# Mutating a nanobody against a DUF2789 protein

The nanobody covers a largely helical face of a DUF2789 domain-containing protein from Pseudomonadota, along with the adjoining loops. This surface mixes acidic side chains with glutamines, a histidine, an arginine and a leucine.

Target sequence: MEPVDHDMCELFAQLGLPSEPDAVRDFIRRHRPLASGVQLHEASLWTPAQAALLRDALQQDSDWAGVVDRLNAALHP

Starting nanobody (VHH): QVQLQESGGGLVQPGGSLRLSCTASESIDILTRIGWYRQISGKERELVARIRIKKDSIDYSDSVKGRFTITRDNTKNTVYLQMNSLKRGDTAVYYCNALRSSGDRFDYIWGQGTQVTVSS

Predicted starting complex, target first:
Amino acid sequence: MEPVDHDMCELFAQLGLPSEPDAVRDFIRRHRPLASGVQLHEASLWTPAQAALLRDALQQDSDWAGVVDRLNAALHP
Amino acid sequence: QVQLQESGGGLVQPGGSLRLSCTASESIDILTRIGWYRQISGKERELVARIRIKKDSIDYSDSVKGRFTITRDNTKNTVYLQMNSLKRGDTAVYYCNALRSSGDRFDYIWGQGTQVTVSS
Repeated sequence: MEPVDHDMCELFAQLGLPSEPDAVRDFIRRHRPLASGVQLHEASLWTPAQAALLRDALQQDSDWAGVVDRLNAALHP
Repeated sequence: QVQLQESGGGLVQPGGSLRLSCTASESIDILTRIGWYRQISGKERELVARIRIKKDSIDYSDSVKGRFTITRDNTKNTVYLQMNSLKRGDTAVYYCNALRSSGDRFDYIWGQGTQVTVSS
């Protein structure tokens, strides 16, 4: 099992969130599940800058898009 | 909404091969990407292989590089995962997954999954 990898921790750092593996795991546990139909970037837990980072990664299919996919899956189990 | 249907899973001995298929209900070209994830029992889903349609590239996880090959046949709206040199650690439910992006809407489409069991 790969509970929290380096790329997920770096995404959290980019989001300005505590980015140690345990902090990332706790964040996901605390906020899952997002309501069905709520887009990842639309969740009320994000600042506008955080939401934009997540939205843009998917829209542009950037290098971050894969990590953002995994965050989405973790929050929409 | 695009729908995905997997097939081709089964029981295979270590060292064996399987080919998974995923058929989309619409053209693959409308997707941002399409590929395969797997869920090993007790773990989170992980990427196996993916075709990035917009960027025209393919990603593989390190654990499958050199053993698995993803391909597509646009005339059949189908993506294949050829799995060679299978190991017990490859035992998992394999899911086809696609992303369709339209404006600010991101639709993740998942198949129902197909079991692959590698028994020694």

Residues are numbered sequentially along each chain, not by an antibody scheme. All structures and outcomes here are computed from models of the interface, and none is measured. Each variant is compared with the parent sequence, meaning the best design up to that point.

## 1. R105H

The binder's Arg105, in CDR3, rests against the target's Gln39. With histidine there, the design is about as likely to bind, by the model, and the parent stays. His105 keeps the packing and adds a hydrogen bond to Gln39, so a polar ring seems an adequate substitute in this setting.

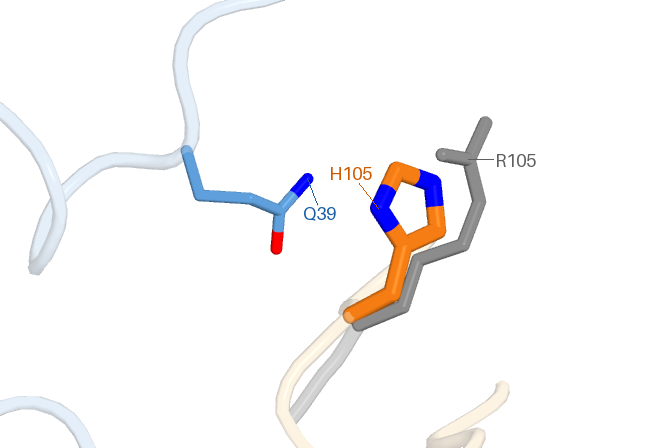
R105H beside target Gln39, with the old side chain in gray, the new one in orange and target residues in blue. Throughout, dashed lines are the polar contacts of just the one model drawn; only those that persist from model to model count as bonds in the text.

## 2. R33K/R52T

Arg33 in CDR1 forms salt bridges with target Asp61 and Asp69. Arg52 in CDR2 also pairs with Asp61 and hydrogen bonds to its backbone.

This variant is a poorer predicted binder and is dropped. Lys33 preserves the salt bridges, but Thr52 hardly reaches Asp61, and the binder's Thr32 loses its packing there. The binder's Lys55 picks up a salt bridge to Asp61, apparently without compensating. Losing Arg52 is the likelier cause, though the mutations are not separated.

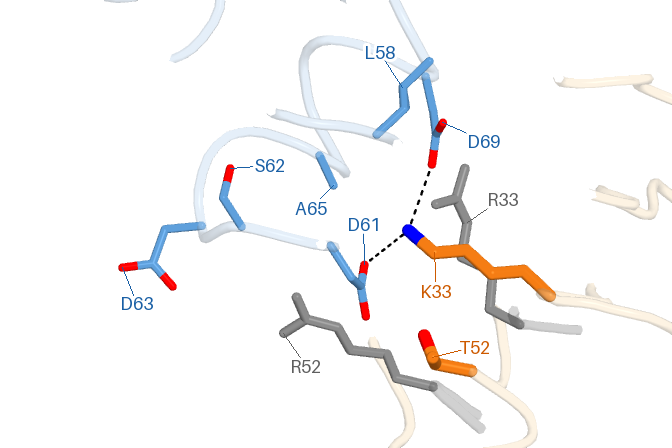
R33K/R52T with nearby target residues, including Asp61 and Asp69.

## 3. D29S

Asp29 sits in CDR1 without any lasting target contact. Serine leaves the modelled interface essentially unchanged and is not adopted. It makes no steady contact either, which probably explains why removing this charge matters so little.

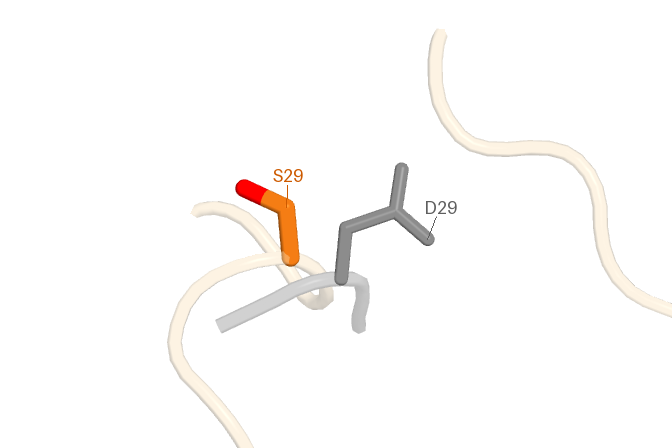
D29S, with no target residue near enough to draw.

## 4. R105E

Here the arginine lying against target Gln39 has its charge reversed. The design is far less likely to bind, by the model, and is discarded. No reliable pose emerges, so there are no new contacts to read. Repulsion from this acidic target, perhaps from Glu42, is plausible and fits the tolerance of histidine.

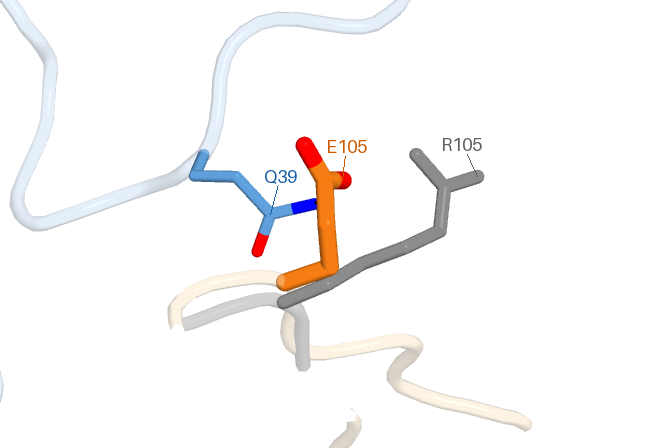
R105E near target Gln39.

## 5. D107Y

Asp107 in CDR3 only grazes target Gln39. With tyrosine in its place, the modelled interface improves, and this becomes the parent sequence.

Tyr107 itself makes no steady target contact. Instead, the binder's Arg105 gains a salt bridge to target Glu42 and a hydrogen bond to the Gly37 backbone. The effect looks indirect: removing a nearby carboxylate may free the arginine to reach the target.

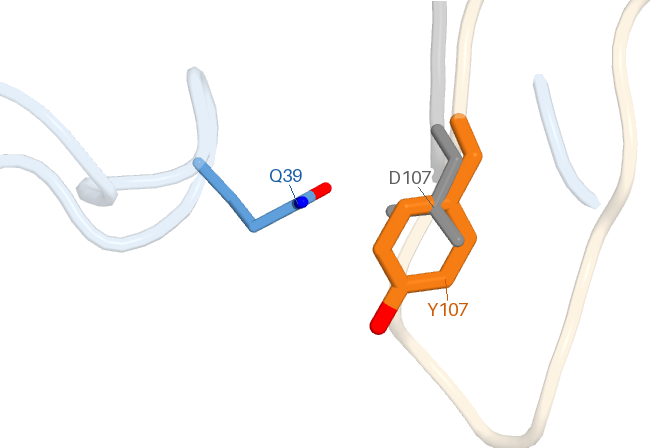
D107Y near target Gln39.

## 6. K55R/S102R

Lys55 in CDR2 packs against target Asp61 and hydrogen bonds to its backbone, while Ser102 in CDR3 has no stable contact. The pair gives a better predicted binder, and both mutations are carried forward.

The binder's new Arg55 keeps those interactions and also bonds to the backbone of target Gln60, as a guanidinium's extra donors allow. Neighbouring Lys54 trades a bond to the target's Gln59 backbone for packing on Gln60. Arg102 finds no steady partner, but its charge may suit the acidic target, so neither mutation can claim the gain alone.

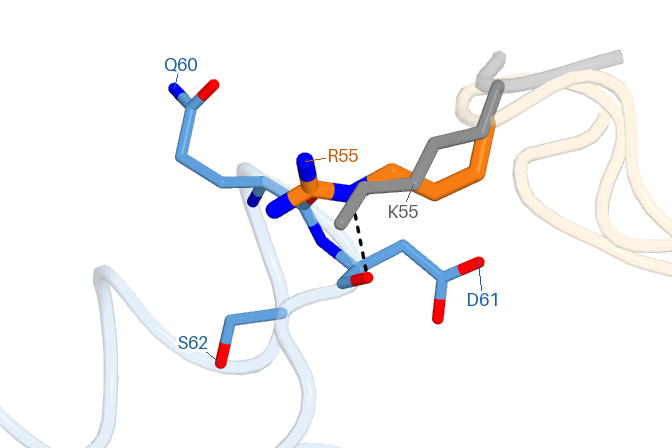
K55R beside target Gln60, Asp61 and Ser62.

## 7. T32I

Thr32 in CDR1 leans on target Asp61. Isoleucine makes the design more likely to bind, by the model, and joins the parent sequence. Ile32 still packs on Asp61, and Leu99 in CDR3 now meets target Leu58. The larger nonpolar side chain may help settle the loops around that hydrophobic spot.

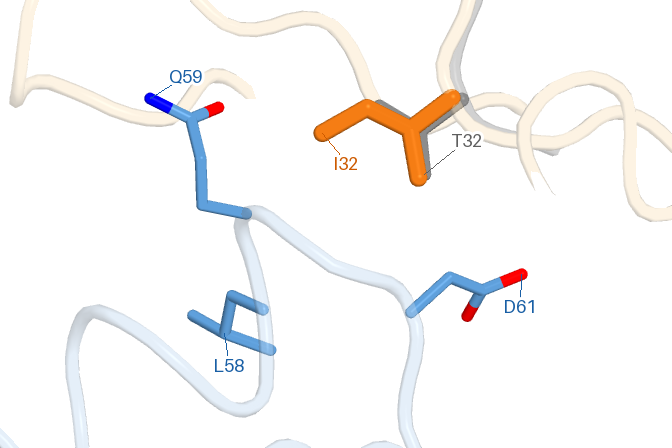
T32I with target Leu58, Gln59 and Asp61.

## 8. D104N

Asp104 in CDR3 packs against the target's Arg55, and its backbone hydrogen bonds to target His41. The amide version is neither a better nor a poorer predicted binder, so aspartate stays.

Asn104 keeps the backbone bond, but the Arg55 packing disappears, as does the bond from the binder's Gly103 to target Gln59. Those contacts, and the negative charge, appear dispensable.

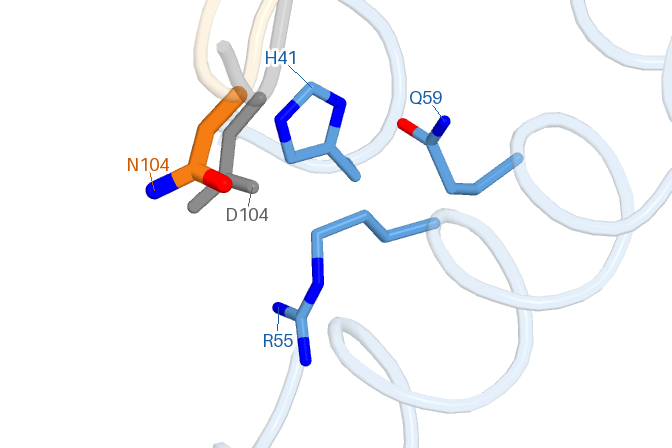
D104N with target His41, Arg55 and Gln59.

## 9. S101T/D104S

Ser101 in CDR3 hydrogen bonds to target Gln59, and Asp104 contacts target His41 and Arg55. The modelled interface deteriorates when both change, and the parent stands.

Thr101 only brushes Gln59. Ser104 retains the backbone bond to His41, while the Arg55 packing and the Gly103 bond go. Since D104N tolerates those same losses, the missing Ser101 bond is a reasonable suspect, although it is not tested alone.

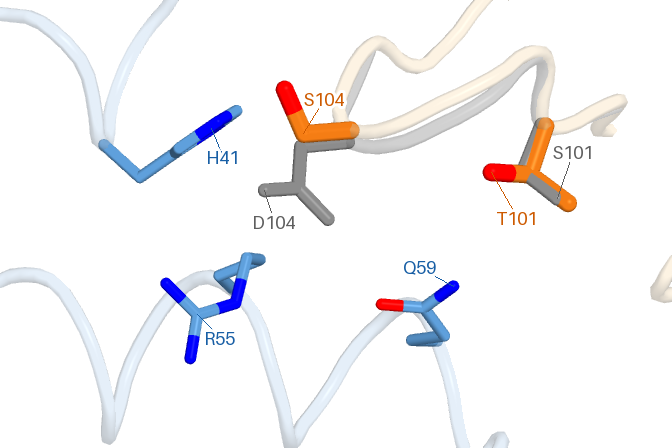
S101T/D104S with target His41, Arg55 and Gln59.

## 10. R33Y

Tyrosine replaces the arginine bridging target Asp61 and Asp69. The result is a poorer predicted binder, which is set aside. Tyr33 hydrogen bonds to Asp69 and packs against it but loses Asp61, and the binder's Leu99 comes off target Leu58. A neutral hydroxyl is probably a weak substitute for a positive charge between carboxylates.

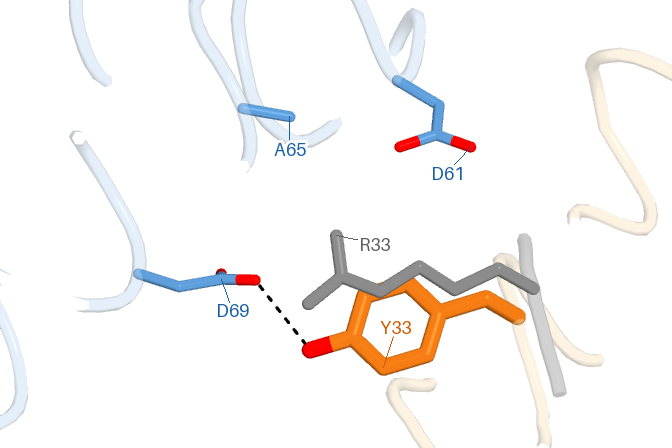
R33Y with target Asp61, Ala65 and Asp69.

## 11. F106V

Phe106 in CDR3 nestles among target His41, Arg55, Leu58 and Gln59, with its backbone bonded to Gln39. Valine leaves the design much less likely to bind, by the model, and is rejected.

Val106 reaches only Leu58 and Gln59. The binder's Asp104 loses its hold on target His41 and Arg55, and Arg105 lets go of the Gly37 backbone, despite some new contacts elsewhere. The ring seems to fill this pocket and position the surrounding loop.

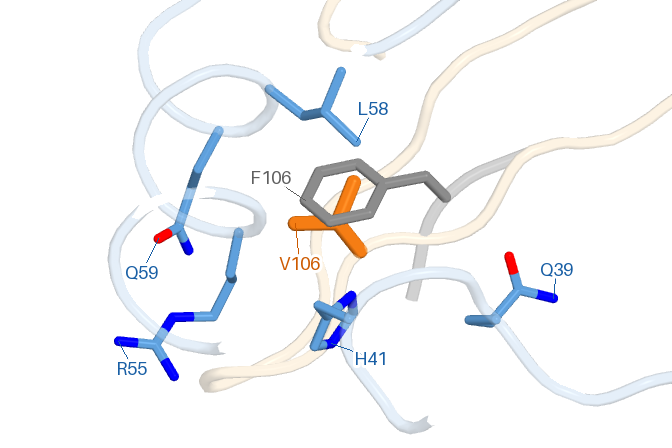
F106V among target Gln39, His41, Arg55, Leu58 and Gln59.

## 12. F106W

The same phenylalanine, in its pocket by target His41 and Leu58, now becomes tryptophan. The modelled interface deteriorates sharply, so Phe106 stays.

Trp106 keeps the backbone bond and most of the packing, reaching target Leu40 but leaving Gln59. The binder's Arg33 loses its salt bridge to Asp61, and Ser101 its hydrogen bond to Gln59. The larger ring probably shifts the binder. Together with valine, this suggests a pocket with a narrow size preference.

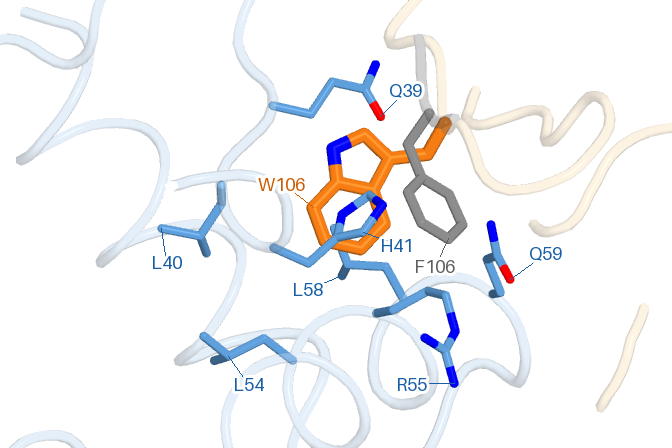
F106W with surrounding target residues, including Leu40, His41, Arg55, Leu58 and Gln59.

## 13. L99F

Leu99 in CDR3 lies against target Leu58. Phenylalanine makes an equally good predicted binder, and the parent is retained. Phe99 holds the same contact, while the binder's Lys54 adds packing on target Asp61. Either hydrophobic side chain appears to serve.

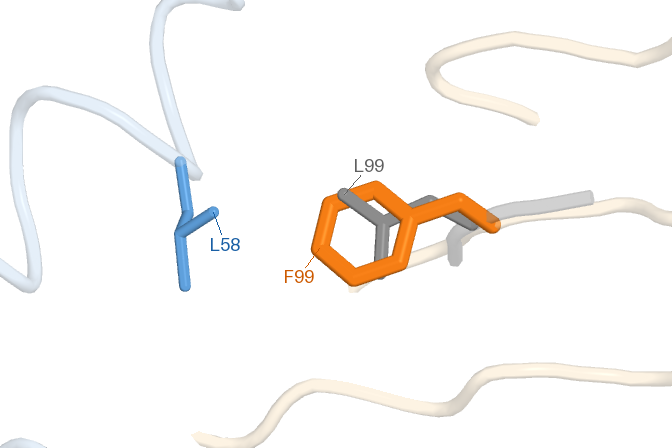
L99F beside target Leu58.

## 14. R33V/D104Y

Valine replaces the arginine paired with target Asp61 and Asp69, and tyrosine replaces the aspartate by target His41 and Arg55. By the model, this variant is far less likely to bind, and it goes no further.

It has no dependable pose. Valine cannot form salt bridges, and tyrosine might crowd the CDR3 site, but their contributions cannot be told apart.

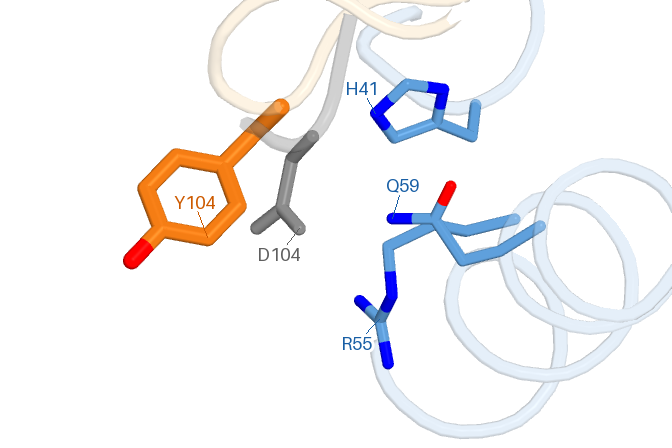
D104Y laid onto the parent's pose, with target His41, Arg55 and Gln59.

## 15. D104R/Y107F

Asp104 contacts target His41 and Arg55, while Tyr107 at most skims target Gln39. Changing them together yields a poorer predicted binder, and neither mutation is kept.

Phe107 skims Gln39 as before. Arg104 keeps the backbone bond but loses the Arg55 packing, and Gly103 releases Gln59. Those losses are harmless in D104N, so repulsion between Arg104 and the target's Arg55 may matter more. The missing tyrosine hydroxyl could also contribute.

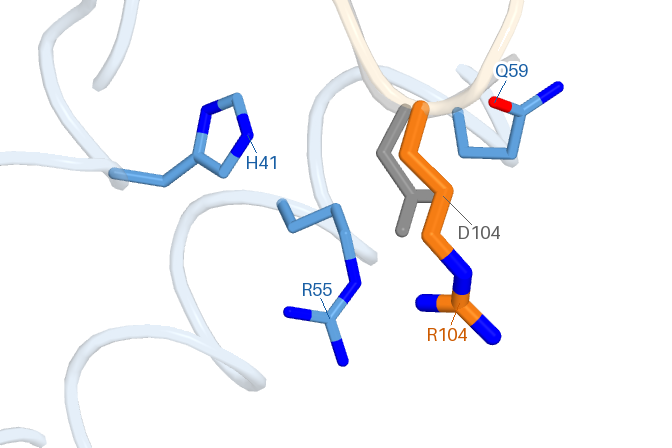
D104R with target His41, Arg55 and Gln59.

## 16. R33P

Proline takes the place of the arginine spanning target Asp61 and Asp69. The modelled interface deteriorates severely, and the parent is unchanged. Pro33 has no steady target contact, and the binder's Gly103 loses Gln59, though Arg52 gains a bond to the target's Ser62 backbone. Unlike tyrosine, proline offers the aspartates no hydrogen bond, and it may also distort CDR1.

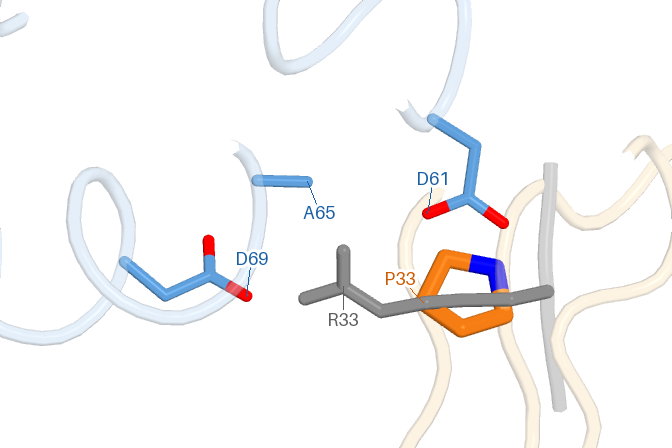
R33P with target Asp61, Ala65 and Asp69.

## 17. I32T/R52K

Ile32 packs on target Asp61, which Arg52 holds through a salt bridge and a backbone hydrogen bond. The double mutant is a much poorer predicted binder and is abandoned.

Thr32 and Lys52 merely pack against Asp61. The binder's Lys54, Leu99 and Ser101 also lose their contacts with target Gln60, Leu58 and Gln59, respectively. Undoing T32I presumably explains part of the decline, and lysine, despite its charge, does not reproduce the bonds of Arg52.

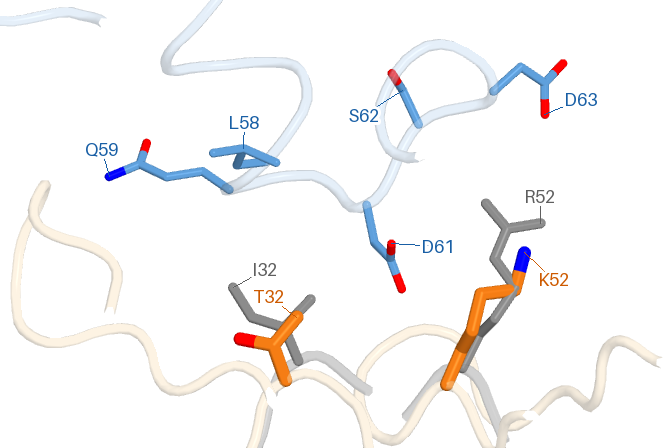
I32T/R52K with nearby target residues, including Leu58, Gln59 and Asp61.

## 18. R105A

In the current parent, Arg105 pairs with target Glu42, bonds to the Gly37 backbone and packs on Gln39. Trimming it to alanine makes the design far less likely to bind, by the model, so arginine stays.

Only the Gln39 packing survives, which points to the polar interactions as the important ones. The earlier tolerance of histidine comes from a parent in which Arg105 had not yet made them.

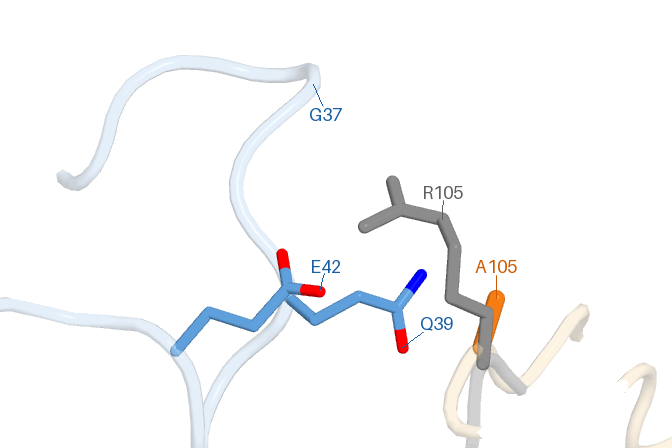
R105A with target Gly37, Gln39 and Glu42.

## 19. G103Y

Gly103 in CDR3 hydrogen bonds to target Gln59 through its backbone. The modelled interface holds about level with tyrosine, which is not taken up. Tyr103 loses the bond and makes no steady contact, suggesting again that this bond is optional and that there is room here for a side chain.

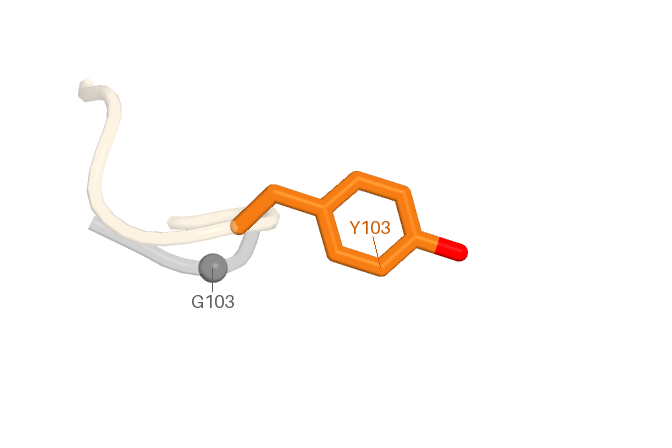
G103Y, with no target residue close enough to show.

## What this target wants from a binder

The best design is variant 7, carrying T32I/K55R/S102R/D107Y. It is a far better predicted binder than the starting nanobody, with a confidently modelled interface.

Final sequence: QVQLQESGGGLVQPGGSLRLSCTASESIDILIRIGWYRQISGKERELVARIRIKRDSIDYSDSVKGRFTITRDNTKNTVYLQMNSLKRGDTAVYYCNALRSRGDRFYYIWGQGTQVTVSS

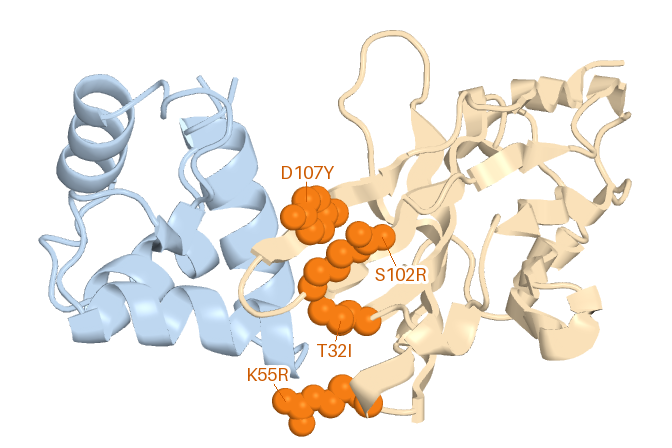
The final complex, with the target in pale blue, the binder in pale orange and side chains that differ from the start as orange spheres.

The predictions favor positive side chains around the target's Asp61 and Asp69, with arginine at binder positions 33 and 52. The binder's Arg55 adds backbone bonds on the same target loop, and Tyr108 hydrogen bonds to Asp69, though it is never varied.

In CDR3, they favor phenylalanine at 106 for the pocket lined by target His41, Arg55, Leu58 and Gln59. Beside it, Arg105 reaches target Glu42 and Gly37 once tyrosine replaces aspartate at 107. Isoleucine at 32 and leucine or phenylalanine at 99 support packing on target Leu58, and Ser101 is probably worth keeping for its bond to Gln59. Positions 29 and 103 look permissive, and 104 accepts aspartate or asparagine.

The models argue against removing the charge at 33, resizing Phe106, or placing glutamate or alanine at 105. Replacing Arg52 or putting arginine at 104 also looks unfavorable, although those changes are seen only alongside other mutations.